A binder for this site had to cover exposed, oily side chains while accommodating the charges beside them. The target, a GAF domain-containing protein from the Alteromonas/Salinimonas group, presented leucine, isoleucine, methionine and phenylalanine on its helices and further phenylalanines on a loop, with arginine and aspartate nearby.

Target sequence: MLLTESTVDPFTTLTLALSRNTLSNNDKHVAICRCVKSVIPNASRVSLWKFNQDRTALDCLILQDDTDVIIPDNVVLNATSFPDYFEAILQNQWVVASDARNHAVTQCFNELYFEPNQIYSLLDYIFQDFFKAVGVICCEATGQPVEWTNQDIAALKRIAGITSMFFKE

Starting design, an 82-residue minibinder: RREYDRALAKLPEESREYLSSQMTIFEPAVRAMGRPLSLIDEQYELVGRILRRAREAGGPEAQSRALRQAREAYRRALAALQ

The binder met the target mainly through its second and fourth helices. Each edit was compared with the parent, meaning the best design at that point. All structures and binding effects here were predicted by a model, and experiments might show otherwise.

## Trial 1: position 82

The edit p.Gln82Met changed the binder's last residue, which lay in a loop. The glutamine rested against target Leu16 and hydrogen-bonded to its backbone, as well as to target Ser19 and Arg20. Introducing methionine was predicted to leave binding intact, and the parent stayed. Met82 lay against Leu16 and Arg20 without the hydrogen bonds. Elsewhere, binder Ile25 traded target Ile162 for Phe11, and binder Tyr74 lost target Phe166. Nonpolar contact may have made up for the missing polar bonds.

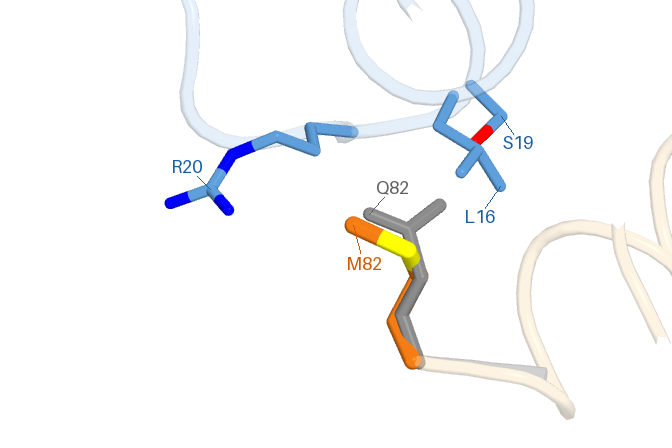
The p.Gln82Met site, with the old side chain in gray, the new one in orange, and target Leu16, Ser19 and Arg20 in blue. The close-ups each come from a single predicted structure, whose polar contacts are dashed; the text follows the consensus of the predictions, so the two can differ.

## Trial 2: position 33

In helix 2, p.Met33Arg replaced a methionine that leaned on target Leu16. The edit was modelled as affinity-reducing and was dropped. Arg33 lost that contact and sat near target Arg20, while binder Gln82 also stopped packing against Leu16. Exchanging a hydrophobic contact for a longer side chain beside a like charge probably accounted for the cost.

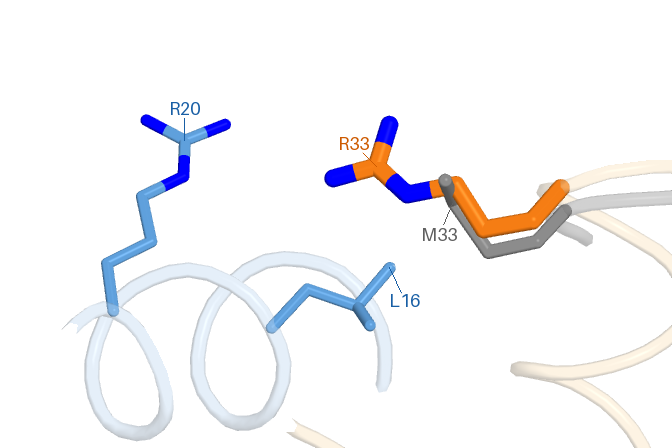
The p.Met33Arg site with target Leu16 and Arg20.

## Trial 3: position 28

The edit p.Pro28Asp replaced a helix 2 proline that only grazed target Thr12. In predicted binding, the advantage went to the variant, which became the parent. Asp28 formed a salt bridge with target Arg158. Binder Ile25 and Leu78 gained target Met165, and binder Ala32 gained Thr12, whereas binder Tyr18 lost Met165 and Tyr74 lost target Phe166. The new charge pair was the likeliest cause, although removing a proline from a helix may also have helped.

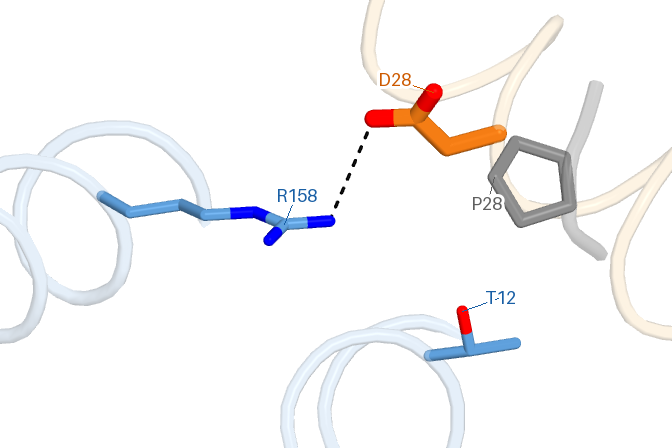
The p.Pro28Asp site with target Thr12 and Arg158.

## Trial 4: position 18

Earlier in helix 2, p.Tyr18Met replaced a tyrosine lying against target Phe130. Introducing methionine was predicted to raise binding, and the edit was carried forward. Met18 touched both Phe130 and Phe131 of the target loop, and binder Arg71 gained contact with target Met165. A flexible, nonpolar chain plausibly fitted the neighbouring rings better than a rigid phenol did.

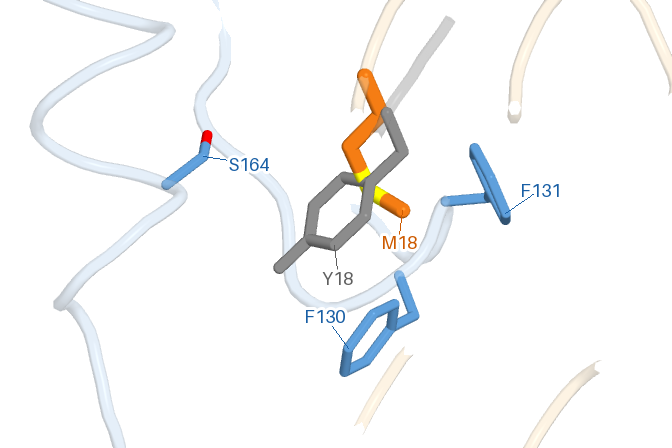
The p.Tyr18Met site with target Phe130, Phe131 and Ser164.

## Trial 5: position 15

The edit p.Ser15Tyr enlarged a helix 2 residue that had scarcely reached target Phe131. It was computed to be affinity-neutral and was not kept. Tyr15 settled against Phe131, but binder Leu78 lost target Met165. The changes may have offset each other, or further cover may have added little to a ring that the binder already contacted.

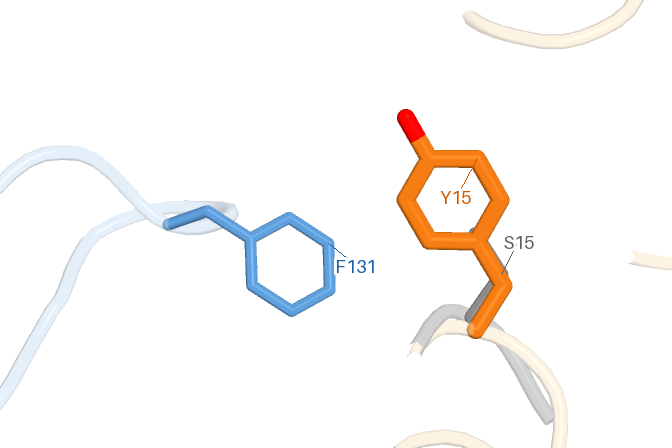
The p.Ser15Tyr site with target Phe131.

## Trial 6: position 68

In helix 4, p.Arg68Leu replaced an arginine that rested on target Phe130. Predicted binding was a tie, so the parent stood. Leu68 kept the same contact, and nothing shifted elsewhere. This suggested that the arginine had served mainly through its aliphatic stem, which leucine could mimic.

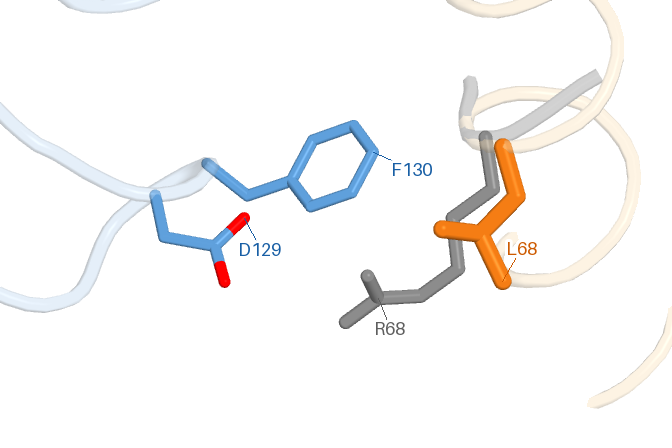
The p.Arg68Leu site with target Asp129 and Phe130.

## Trial 7: position 22

The edit p.Gln22Ile changed a helix 2 glutamine in contact with target Met165. Introducing isoleucine was predicted to lower binding, and the edit was set aside. Ile22 still touched Met165, and binder Arg68 gained a salt bridge with target Asp129, so the contacts did not explain the loss. Isoleucine branches at its beta carbon, close to the backbone, and may have fitted less comfortably than the slender, polar-tipped glutamine.

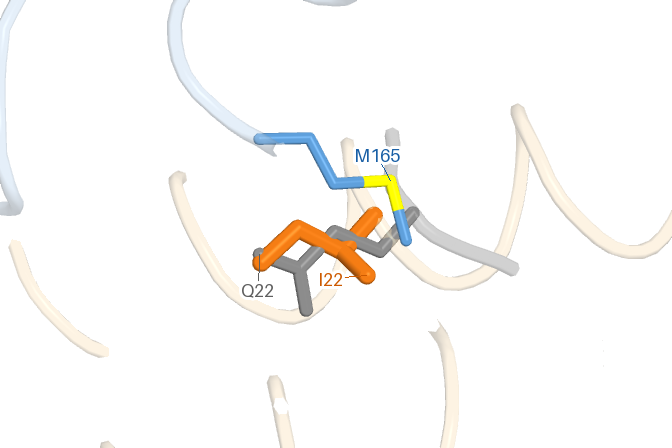
The p.Gln22Ile site with target Met165.

## Trial 8: position 71

The edit p.Arg71Leu removed a helix 4 arginine that formed a salt bridge with target Asp129 and lay against target Phe130 and Met165. The model classed it as affinity-neutral, and the parent was retained. Leu71 preserved the nonpolar contacts, binder Arg68 took over the pairing with Asp129, and binder Leu78 lost Met165. The neighbouring arginine may have compensated, so the trial did not show that the salt bridge itself was dispensable.

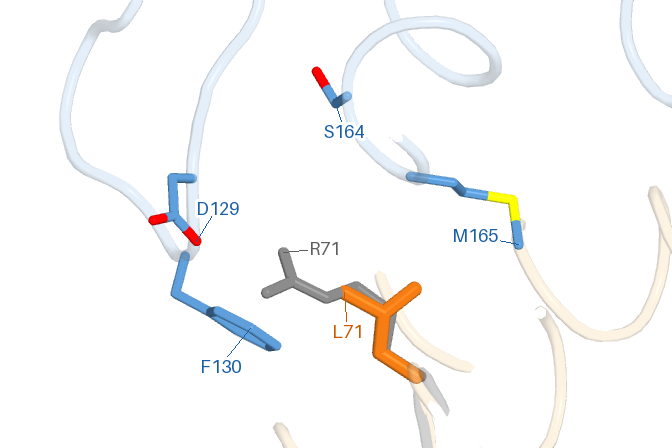
The p.Arg71Leu site with target Asp129, Phe130, Ser164 and Met165.

## Trial 9: position 79

Late in helix 4, p.Ala79Ser added a hydroxyl to a residue that just brushed target Ser19. Variant and parent tied in predicted binding, and alanine stayed. Ser79 remained just as marginal a neighbour of Ser19. Its hydroxyl apparently found no steady partner on the target.

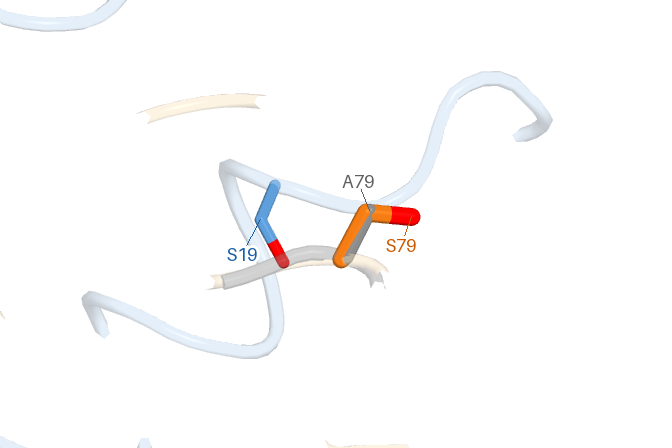
The p.Ala79Ser site with target Ser19.

## Trial 10: position 14

The edit p.Glu14Asp shortened an acidic helix 2 residue that sat against target Phe131. Introducing aspartate was expected to leave binding intact, and the parent did not change. Asp14 still reached the ring. With charge and contact both preserved, the extra methylene of glutamate seemed to matter little.

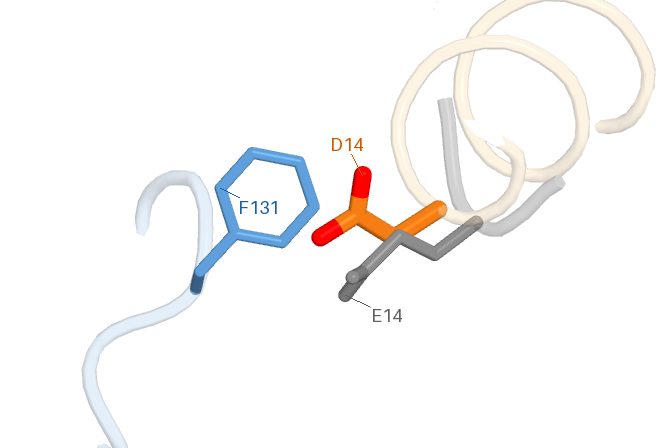
The p.Glu14Asp site with target Phe131.

## Trial 11: position 22

The edit p.Gln22Val put a smaller residue in place of the helix 2 glutamine beside target Met165. It was predicted to be affinity-reducing and was discarded. Val22 kept the Met165 contact, and binder Arg68 paired with target Asp129, but binder Met18 lost target Phe131 and binder Tyr74 lost Met165. Isoleucine had also fared worse without those losses, so their shared beta branching or lack of an amide was the more consistent explanation.

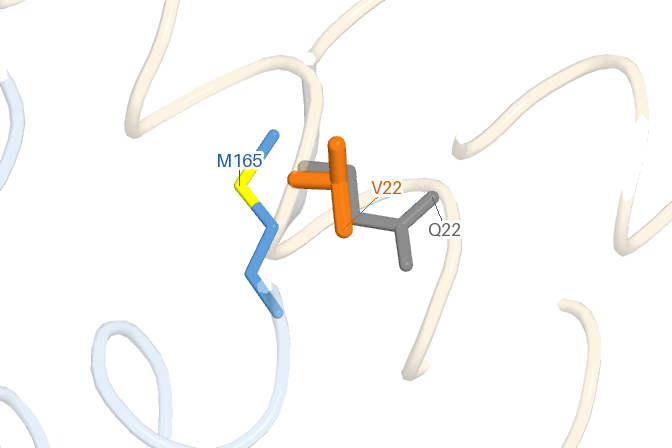
The p.Gln22Val site with target Met165.

## Trial 12: position 57

In helix 3, p.Ala57Gly removed a methyl group that had no lasting contact with the target. The computed binding comparison ended level, and the parent was kept. Gly57 likewise stayed clear of the interface. Glycine generally destabilizes helices, but any such cost here was apparently too small to register.

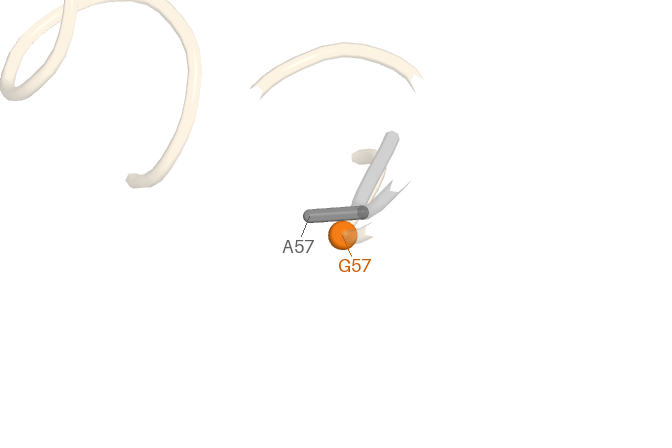
The p.Ala57Gly site, with no target residue near enough to be drawn.

## Trial 13: position 82

The edit p.Gln82Ile replaced the terminal glutamine, which in this parent lay against target Leu16 and Arg20 and hydrogen-bonded to Ser19, Arg20 and the Leu16 backbone. Introducing isoleucine left predicted binding about the same, and the edit was not adopted. Ile82 retained the packing and gave up the hydrogen bonds. As with methionine, this suggested that those bonds offered little net benefit, perhaps because water competes well at a chain end.

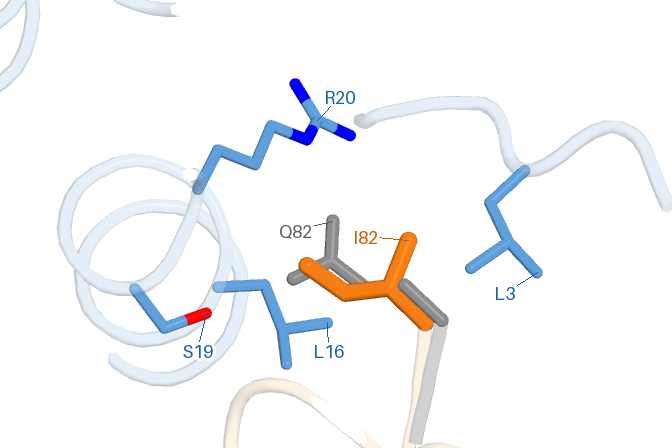
The p.Gln82Ile site with target Leu3, Leu16, Ser19 and Arg20.

## Trial 14: position 33

The edit p.Met33Phe put an aromatic ring in place of the helix 2 methionine touching target Leu16. It was modelled as strongly affinity-reducing, and methionine stayed. Phe33 still met Leu16, so the contacts alone did not account for so large a drop. Phenylalanine and arginine are both bulkier than methionine, which suggested limited room here, with a rigid ring especially hard to accommodate.

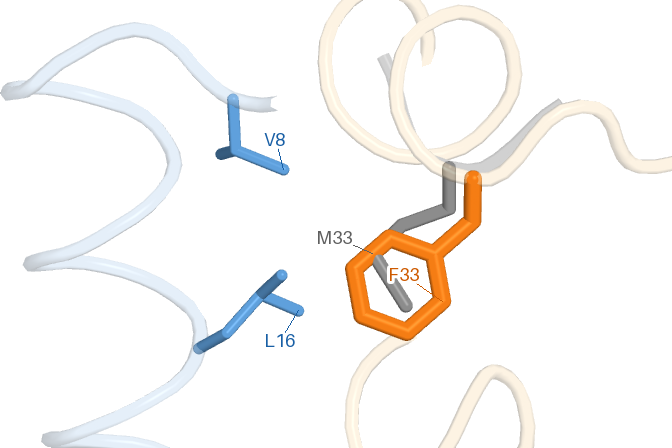
The p.Met33Phe site with target Val8 and Leu16.

## Trial 15: position 78

In helix 4, p.Leu78Ile altered a leucine nestled against target Thr15, Met165 and Phe166. Predicted binding favored the variant over the parent, and the edit was carried forward. Ile78 held those contacts and added target Ser19. Since the residues are isomers, the gain probably came from shape, with the relocated branch better matching the target's helical surface.

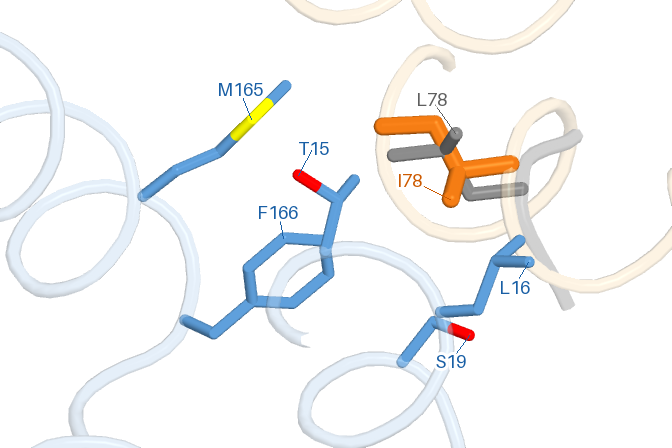
The p.Leu78Ile site with target Thr15, Leu16, Ser19, Met165 and Phe166.

## Trial 16: position 5

In helix 1, p.Asp5Glu lengthened an acidic residue that made no persistent contact with the target. The prediction was affinity-neutral, and the parent remained. Glu5 did not engage the target either, so this conservative change presumably left the interface undisturbed.

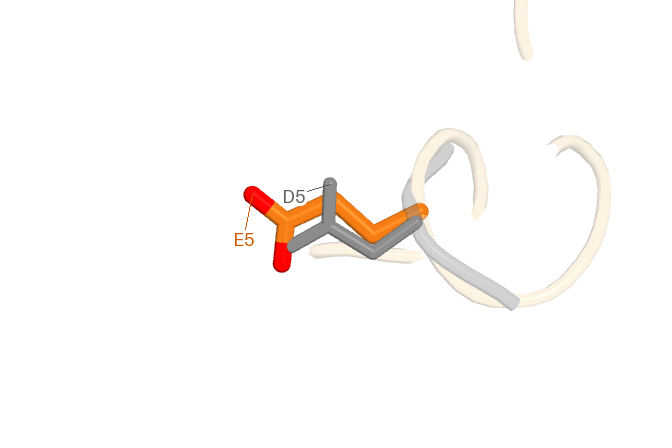
The p.Asp5Glu site, with no target residue close enough to appear.

## The resulting design

The best design in the series was p.Tyr18Met + p.Pro28Asp + p.Leu78Ile. Its predicted binding was far better than that of the start, and its interface was modelled with confidence.

Final sequence: RREYDRALAKLPEESREMLSSQMTIFEDAVRAMGRPLSLIDEQYELVGRILRRAREAGGPEAQSRALRQAREAYRRAIAALQ

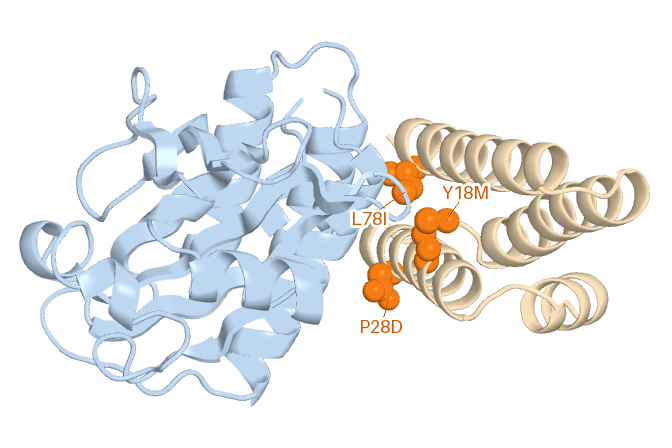
The whole final complex, with the target in pale blue, the binder in pale orange and the side chains of p.Tyr18Met + p.Pro28Asp + p.Leu78Ile as orange spheres.

The predictions favored a closely fitted nonpolar face. Against the target's helices, binder Ile25 and Ile78 together covered Thr15, Ile162, Met165 and Phe166, with isoleucine preferred to leucine at 78. Binder Ala32, Tyr74 and Arg75 extended this face, the last hydrogen-bonding to the Met165 backbone. At the target's Phe130 and Phe131 loop, flexible methionine was preferred to tyrosine at binder position 18, alongside Leu67. Positions 25, 32, 67, 74 and 75 were never varied, so their roles rested on modelled contacts alone.

Among charged residues, the predictions favored aspartate at binder position 28, opposite target Arg158. Target Asp129 could be paired by an arginine at either 71 or 68, and removing both was not tested. Binder positions 5, 14, 15, 57, 79 and 82 tolerated the substitutions tried without a clear gain.

The predictions also favored keeping slender, unbranched side chains at binder Gln22 and Met33, facing target Met165 and Leu16 respectively. The choices to avoid were beta-branched hydrophobic residues at 22, a positive charge at 33 near target Arg20 and, above all, a bulky phenyl ring at 33.